# Side-chain swaps in a nanobody against SlyA

The target is the transcriptional regulator SlyA from Bacillota, possibly a single domain of it: MEEKVLIGFLIKQIHIAFETRCHKNLQRYNLTPSQMDVLLYLKKHEEDTLTQRDLETGLTLKNPTVTGLLNRLEEKGFITREQNLNDKRSKFIKMTDKSERVLEDAYLYIQELDAKMLNGISEEEQEQLFKHIYKILDNLK

The starting nanobody, numbered sequentially along its chain, is: QVQLQESGGGLVQAGGSLRLSCAASGSIRGINNYGWYRQAPGKQREFVAISFKLSTRYAGSVKGRFTISRDNAKNTVYLQMNSLEPEDTAVYYCNVFGEFGLYWGQGTQVTVSA

Predicted starting complex, target first:
Amino acid sequence: MEEKVLIGFLIKQIHIAFETRCHKNLQRYNLTPSQMDVLLYLKKHEEDTLTQRDLETGLTLKNPTVTGLLNRLEEKGFITREQNLNDKRSKFIKMTDKSERVLEDAYLYIQELDAKMLNGISEEEQEQLFKHIYKILDNLK
Amino acid sequence: QVQLQESGGGLVQAGGSLRLSCAASGSIRGINNYGWYRQAPGKQREFVAISFKLSTRYAGSVKGRFTISRDNAKNTVYLQMNSLEPEDTAVYYCNVFGEFGLYWGQGTQVTVSA
Repeated sequence: MEEKVLIGFLIKQIHIAFETRCHKNLQRYNLTPSQMDVLLYLKKHEEDTLTQRDLETGLTLKNPTVTGLLNRLEEKGFITREQNLNDKRSKFIKMTDKSERVLEDAYLYIQELDAKMLNGISEEEQEQLFKHIYKILDNLK
Repeated sequence: QVQLQESGGGLVQAGGSLRLSCAASGSIRGINNYGWYRQAPGKQREFVAISFKLSTRYAGSVKGRFTISRDNAKNTVYLQMNSLEPEDTAVYYCNVFGEFGLYWGQGTQVTVSA
């Protein structure tokens, strides 16, 4: 073995290739990656009642950035904002059925892409691969 | 943590039916999608069916023959498998996407003889 590619560069290349496919798929729904991140956060916390402040904190984003994302999502029909009767300075952010259907489609797309990425790697080899990837992640903590 | 327990597998002749069950327990708050996957010997695990909040989806190879359903009161998802074929022979796994990741059961064997 004359040369080794540094593992960090390979991980970056894999990440870029994965994201490129995901971003292209989002174009079908008129969504940007940042807008999708908002929807995924709302889905993760759908049992909670979330405000814009919760999104700013949870996504580690500044108020004007979140405001812009929410405005675009609302214009496109992916969210609604409902008045908080207990605090008129805040509004509750709710996903619409349009968002839910997009997330359901995206879930299946991601599963299919994951299977494509692992094609030609046996189940036993995948277990070892995942074990090593998690060890690498733990080493960086 | 979420624990999943599959049951209902067994040996059946081609053309027969089986009903699989998967009971979820533990930290199941917010779980909205229940899936069934299967793995035949020497093959990769493949998608069979998933119950989403608003829709139900099936792999093309099982559409019309398999039906996914759930009983939320029992935190249980079912897979009704009709018109079984030898190609359906596999270990069947249920999964859920929970608050902290994807959880799998241990699997139940389905064997369809010619």

All structures and effects on binding described here come from computation, not experiment.

1. The first mutant is Phe52→Tyr/Phe97→Ile. Binder Phe52, in CDR2, rests against target Glu104, Tyr107 and Leu108, and binder Phe97, in CDR3, meets the same Tyr107. These swaps in the binder are predicted to weaken binding greatly. No reliable pose emerges. Adding a hydroxyl to one ring and removing the other may disturb a shared hydrophobic patch, though either swap could be responsible. The starting design remains the template, the best design so far.

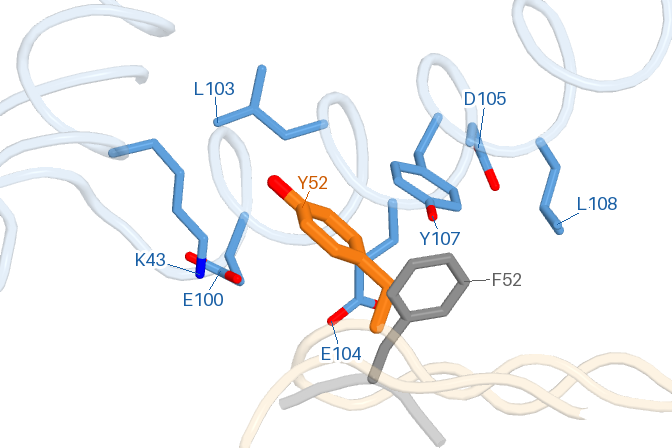
Phe52→Tyr near target Glu104, Tyr107 and Leu108, with the old side chain gray, the new one orange and target residues blue. The close-ups each come from a single predicted structure, whose polar contacts are dashed; the text goes by what most predictions agree on, which may be fewer bonds.

2. Next is Asn32→Thr/Ser55→Met. Binder Asn32, in CDR1, hydrogen-bonds to target Glu46, while Ser55, in CDR2, holds target Glu104 through both backbone and side chain. It would seem that the pair leaves predicted affinity far lower. The model cannot place this mutant with confidence. Methionine is bulkier than serine and has no hydroxyl to offer a carboxylate, which may explain part of the loss.

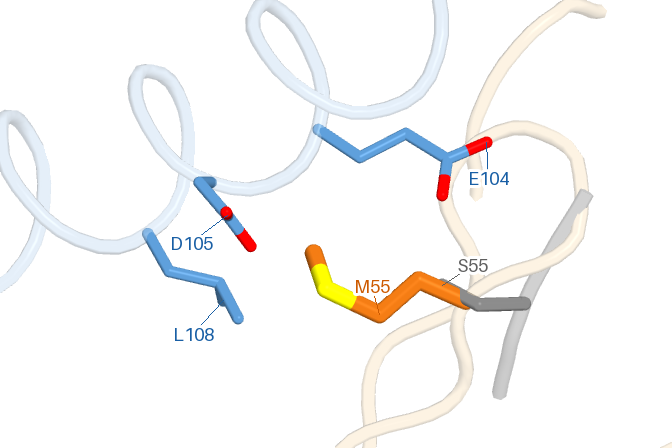
Ser55→Met beside target Glu104, Asp105 and Leu108.

3. In Asn33→Ile/Ser55→Gly, the old CDR1 asparagine only grazes target Tyr107, and the serine is again the partner of target Glu104. The computed verdict is sharply reduced binding. The pose is uncertain here too. Since both a larger and a smaller replacement for Ser55 accompany a loss, its hydroxyl may matter more than its size, although the isoleucine could also contribute.

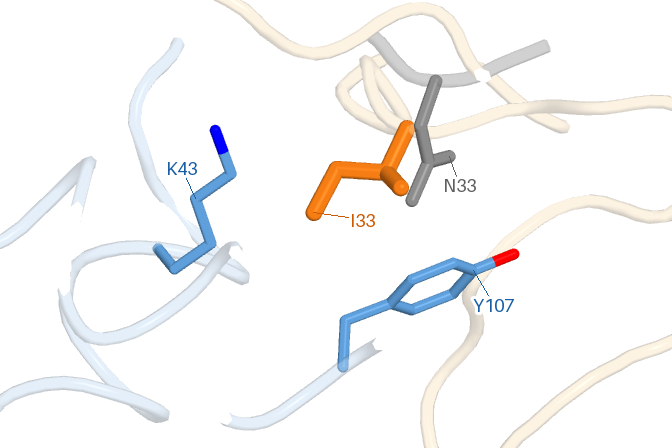
Asn33→Ile near target Lys43 and Tyr107.

4. Lys53→Leu/Leu54→Tyr changes two CDR2 neighbors. Binder Lys53 forms a salt bridge with target Glu46 and lies against target Glu100. Binder Leu54 contacts target Asp97, Glu100 and Arg101, and its backbone hydrogen-bonds to target Glu104. The mutant is predicted to bind much more weakly. It has no dependable pose, but a positive charge removed from an acidic surface and a crowding ring are both plausible causes.

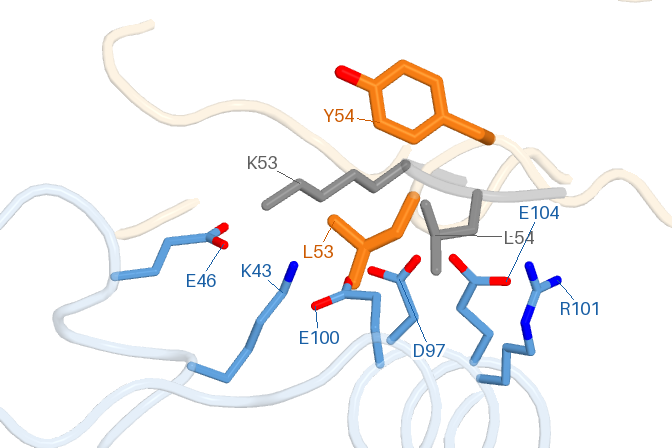
Lys53→Leu/Leu54→Tyr near target Glu46, Asp97, Glu100, Arg101 and Glu104.

5. Gly30→Arg/Glu99→Asp alters two lightly engaged positions. Binder Gly30, in CDR1, brushes target Glu46 and Glu47, and Glu99, in CDR3, brushes target Lys44. The swaps appear to leave predicted affinity higher. Arg30 forms a salt bridge with target Glu46, despite the nearby positive charge of target Lys43, and Asp99 makes no lasting contact. Binder Asn33 gains a hydrogen bond to target Gln111, Asn32 trades target Glu46 for Tyr107, and Arg29 releases target Glu47 and Asp48. The benefit may come from this wider rearrangement of CDR1. This mutant becomes the template.

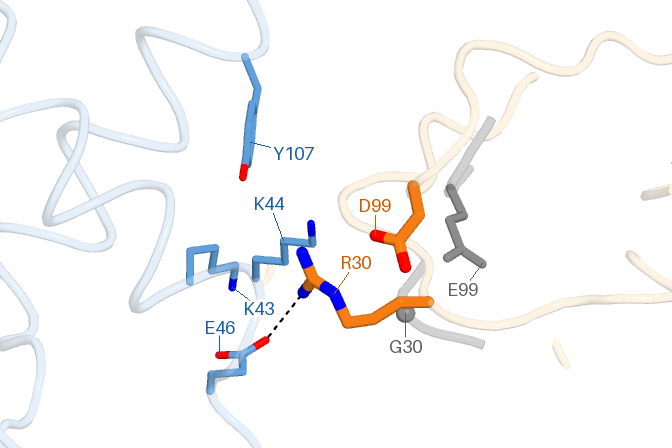
Gly30→Arg/Glu99→Asp near target Lys43, Lys44, Glu46 and Tyr107.

6. Asn33→Asp/Asn95→Glu introduces two acids. In the template, binder Asn33 hydrogen-bonds to target Gln111, which Asn95, at the base of CDR3, touches only faintly. The modelled verdict is greatly reduced binding. The nanobody docks differently, with Asp33 paired to target Lys44 and Glu95 making no steady contact. Added negative charge probably suits this largely acidic face poorly, and a new salt bridge need not make up for a lost pose.

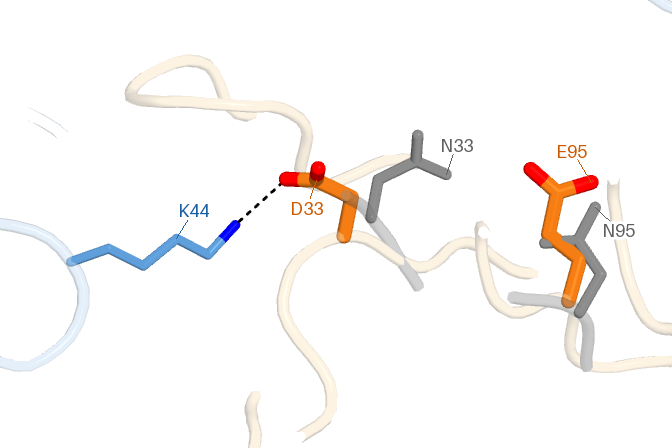
Asn33→Asp/Asn95→Glu with target Lys44.

7. Asn32→Ser/Arg57→Asn shortens two side chains. Binder Asn32 lies against target Tyr107, and Arg57, in CDR2, forms a salt bridge with target Asp105. This pair in the binder is expected to weaken binding. Ser32 loses contact, while Asn57 rests on target Leu108 without the salt bridge. Binder Asn33 also loses its bond to target Gln111. A few packing contacts appear elsewhere, but they apparently do not repay these losses.

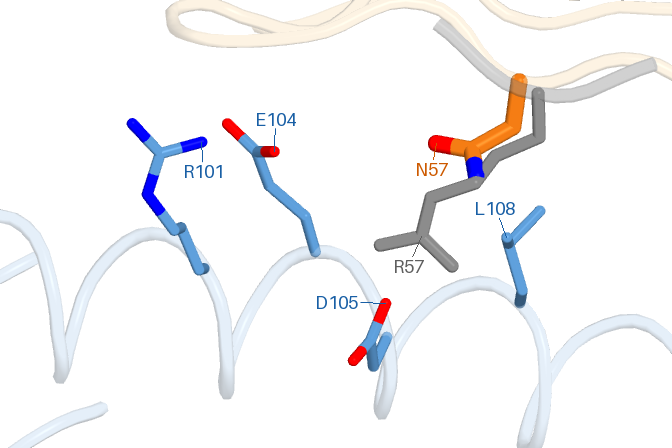
Arg57→Asn near target Arg101, Glu104, Asp105 and Leu108.

8. Asn33→Asp/Arg57→Gln replaces the binder's partners for target Gln111 and Asp105, respectively. Predicted affinity ends up far lower. No trustworthy pose is found. Glutamine keeps some of arginine's reach but none of its charge, and aspartate adds a negative one, so both swaps plausibly make the binder less complementary to the target's acidic helix.

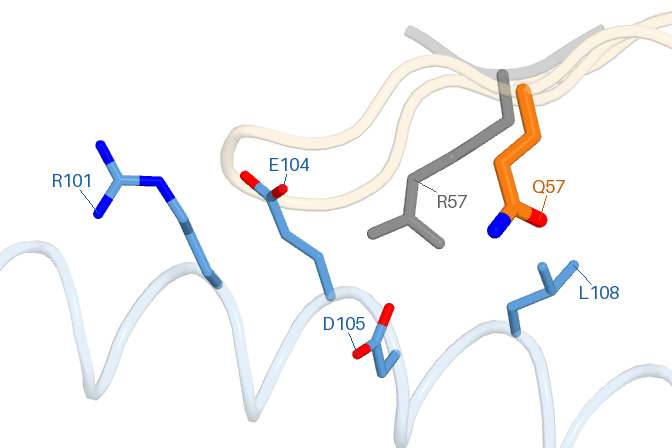
Arg57→Gln near target Arg101, Glu104, Asp105 and Leu108.

9. In Asn33→Ser/Asp99→Asn, the old asparagine hydrogen-bonds to target Gln111 and the old aspartate has no regular partner. The computed verdict is improved binding. Ser33 only grazes target Tyr107, and Asn99 target Glu47. Elsewhere, binder Phe47 and Ile50 settle against target Leu108, with Ile50 also reaching Tyr107, while binder Lys53 loses its salt bridge to target Glu46. Closer hydrophobic packing and one fewer negative charge may account for the gain. Both swaps pass into the template.

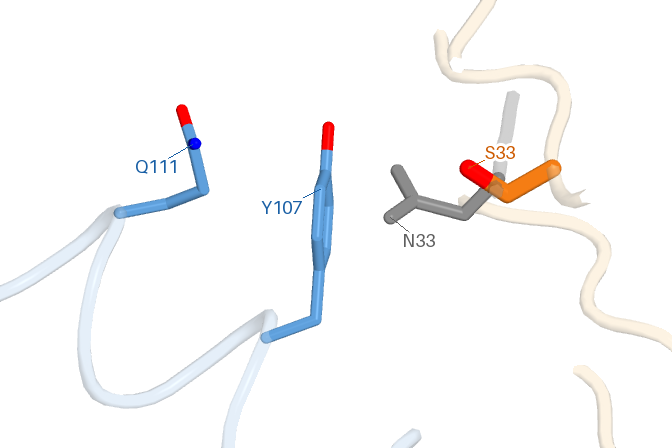
Asn33→Ser near target Tyr107 and Gln111.

10. Arg30→Lys/Arg57→Tyr exchanges two arginines. Binder Arg30 now forms a salt bridge with target Glu47, and Arg57 pairs with target Asp105 while lying along Leu108. The swaps are predicted to weaken binding severely. The model gives no convincing placement. Lysine preserves the charge at position 30, so suspicion falls more on tyrosine, which cannot form the salt bridge, but the two effects are not separated.

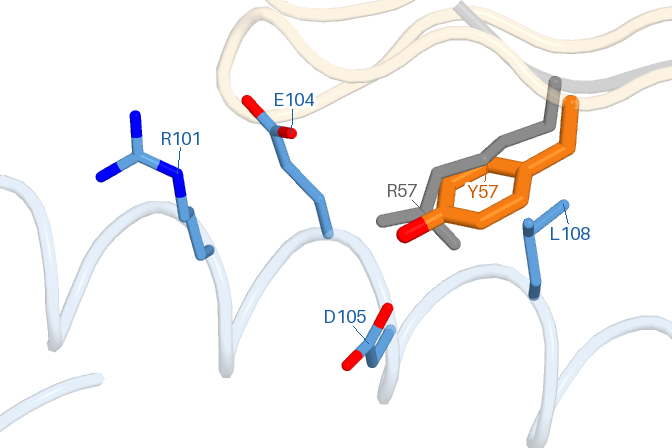
Arg57→Tyr near target Arg101, Glu104, Asp105 and Leu108.

11. Arg30→Gly/Gly98→Lys moves a positive charge from CDR1 to CDR3. Binder Arg30 is paired with target Glu47, whereas Gly98 has no steady contact. It would seem that the pair leaves predicted affinity higher. Neither new residue holds on to the target, so their own contacts do not explain the result. Binder Ser33 and framework Gln44 gain hydrogen bonds to target Gln111 and Asn119, respectively, and binder Asn32 returns to target Tyr107, although Phe47 and Ile50 lose some packing. The loops may simply seat better. This is the new template.

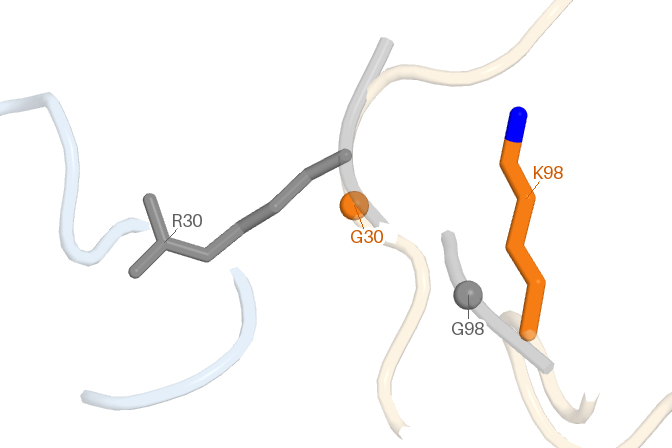
Arg30→Gly/Gly98→Lys, with no target residue close enough to be drawn.

12. Leu54→Val/Arg57→Ser trims CDR2. Binder Leu54 covers target Asp97, Glu100 and Arg101, and Arg57 engages target Asp105 and Leu108. The modelled verdict is reduced binding. Val54 keeps the backbone bond to target Glu104 but no longer reaches Asp97, and Ser57 scarcely meets target Leu108. Binder Lys53 gains a salt bridge to target Glu100, which apparently falls short of replacing the one lost with Arg57.

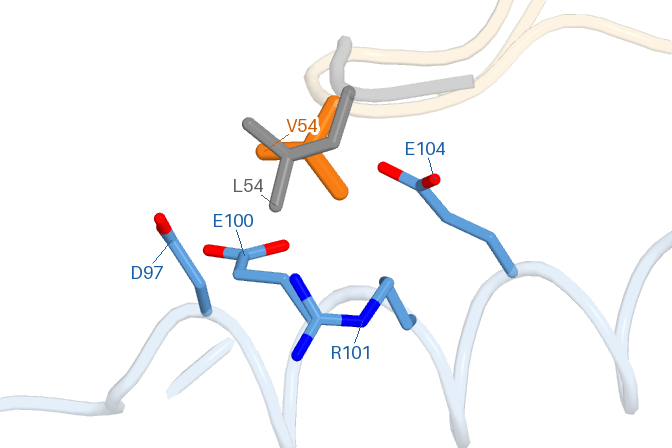
Leu54→Val near target Asp97, Glu100, Arg101 and Glu104.

13. Phe100→Asp/Leu102→Phe changes CDR3. Binder Phe100 sits against target Leu40 and Tyr107, and Leu102 against target Gln111. These swaps in the binder are expected to weaken binding. Asp100 makes no stable contact, Phe102 packs against target Tyr107, and the hydrogen bonds to target Gln111 and Asn119 disappear. A short charged side chain is probably a poor substitute for a ring on this hydrophobic spot, even with another ring added nearby.

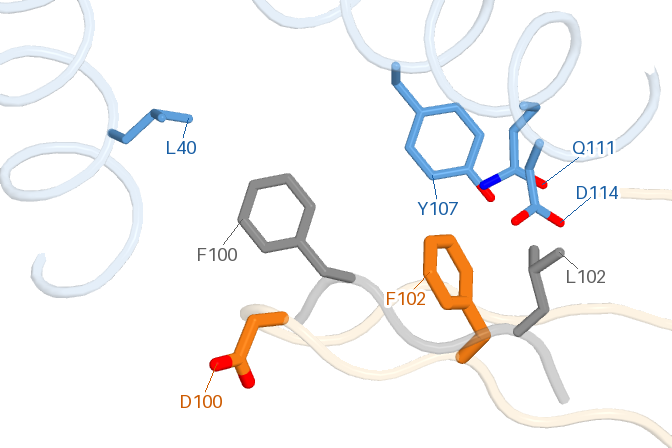
Phe100→Asp/Leu102→Phe near target Leu40, Tyr107, Gln111 and Asp114.

14. Ile50→Val/Phe100→Tyr makes two conservative swaps. Binder Ile50, in CDR2, contacts target Leu108, and Phe100 contacts target Leu40 and Tyr107. Predicted affinity comes out lower. Val50 hardly reaches its partner, Tyr100 only skims target Leu40, Tyr107 and Ile110, and binder Ser33 loses its bond to target Gln111. The packing seems close enough that one carbon fewer or one hydroxyl more can loosen it.

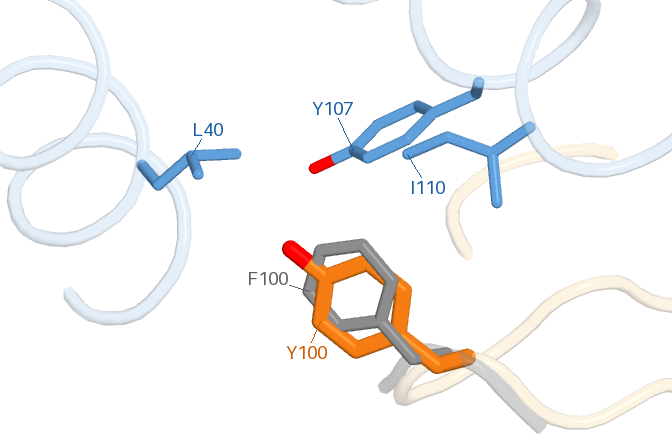
Phe100→Tyr near target Leu40, Tyr107 and Ile110.

15. In Ser33→Gly/Leu54→Trp, the binder's serine hydrogen-bonds to target Gln111, and its leucine lies across target Asp97, Glu100 and Arg101. The computed verdict is much reduced binding. Gly33 makes no contact. Trp54 keeps the leucine's contacts and adds packing on target Glu104, yet binder Lys53 and Gln44 lose their links to target Glu46 and Asn119, respectively. The large ring may shift the binder, or the missing hydroxyl may unsettle CDR1.

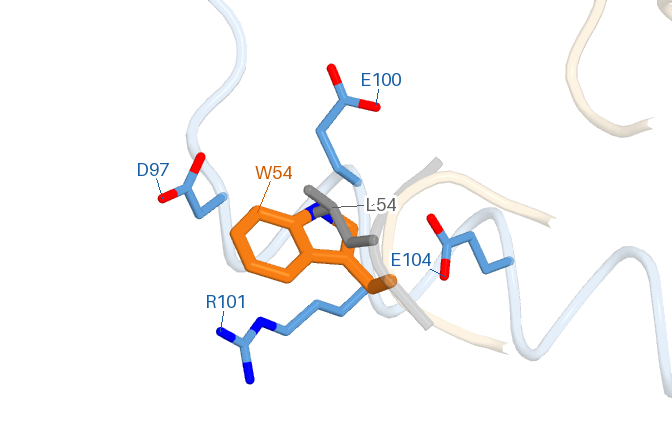
Leu54→Trp near target Asp97, Glu100, Arg101 and Glu104.

16. Gly30→Ser/Ser33→Asn changes CDR1, where binder Gly30 has no steady partner and Ser33 bonds to target Gln111. The mutant is predicted to bind more weakly. Ser30 gains a hydrogen bond to target Glu47, but Asn33 merely brushes target Tyr107, and binder Asn32 and Gln44 lose their contacts. Asparagine reached target Gln111 in an earlier template, so its fit probably depends on the surrounding loops.

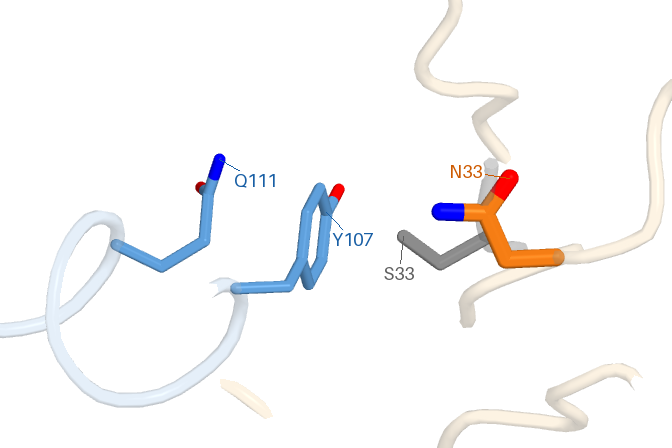
Ser33→Asn near target Tyr107 and Gln111.

The best design overall is mutant 11, which has a confidently modelled interface and is predicted to bind far better than the start. Its net changes are Asn33→Ser/Gly98→Lys/Glu99→Asn, with position 30 back at glycine.

Its sequence is: QVQLQESGGGLVQAGGSLRLSCAASGSIRGINSYGWYRQAPGKQREFVAISFKLSTRYAGSVKGRFTISRDNAKNTVYLQMNSLEPEDTAVYYCNVFKNFGLYWGQGTQVTVSA

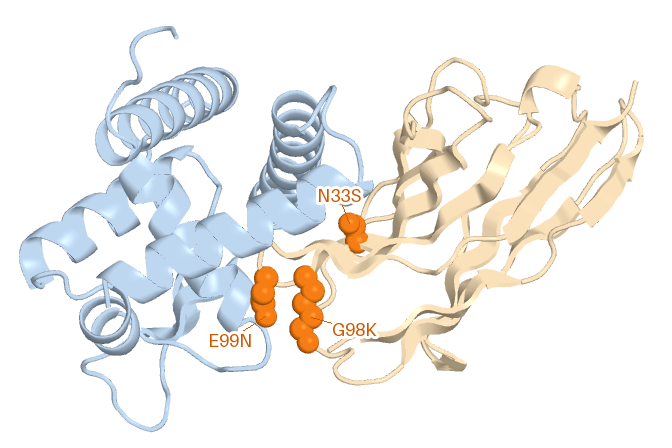
The whole final complex, with the target pale blue, the binder pale orange and the side chains that differ from the start as orange spheres.

What does SlyA want from a binder? Every mutant carries two swaps, so preferences at single positions are inferences. The predictions favor a hydrophobic core around target Leu40, Tyr107 and Leu108, supplied by binder Ile50 and phenylalanines at 52, 97 and 100. Along the acidic part of the same face, they favor binder Lys53 for target Glu46, a medium-sized Leu54 over target Asp97, Glu100 and Arg101, the Ser55 hydroxyl for target Glu104, and Arg57 for target Asp105. Binder Ser33 offers a small polar partner to target Gln111, while framework Gln44 and Arg45 hold target Asn119 and Glu123.

The predictions disfavor added acids at binder positions 33, 95 and 100, large rings at 54, tyrosines in place of the core phenylalanines, and loss of Ser55 or Arg57. They also discourage pursuing one new salt bridge or hydrogen bond at the expense of the fit across the whole interface.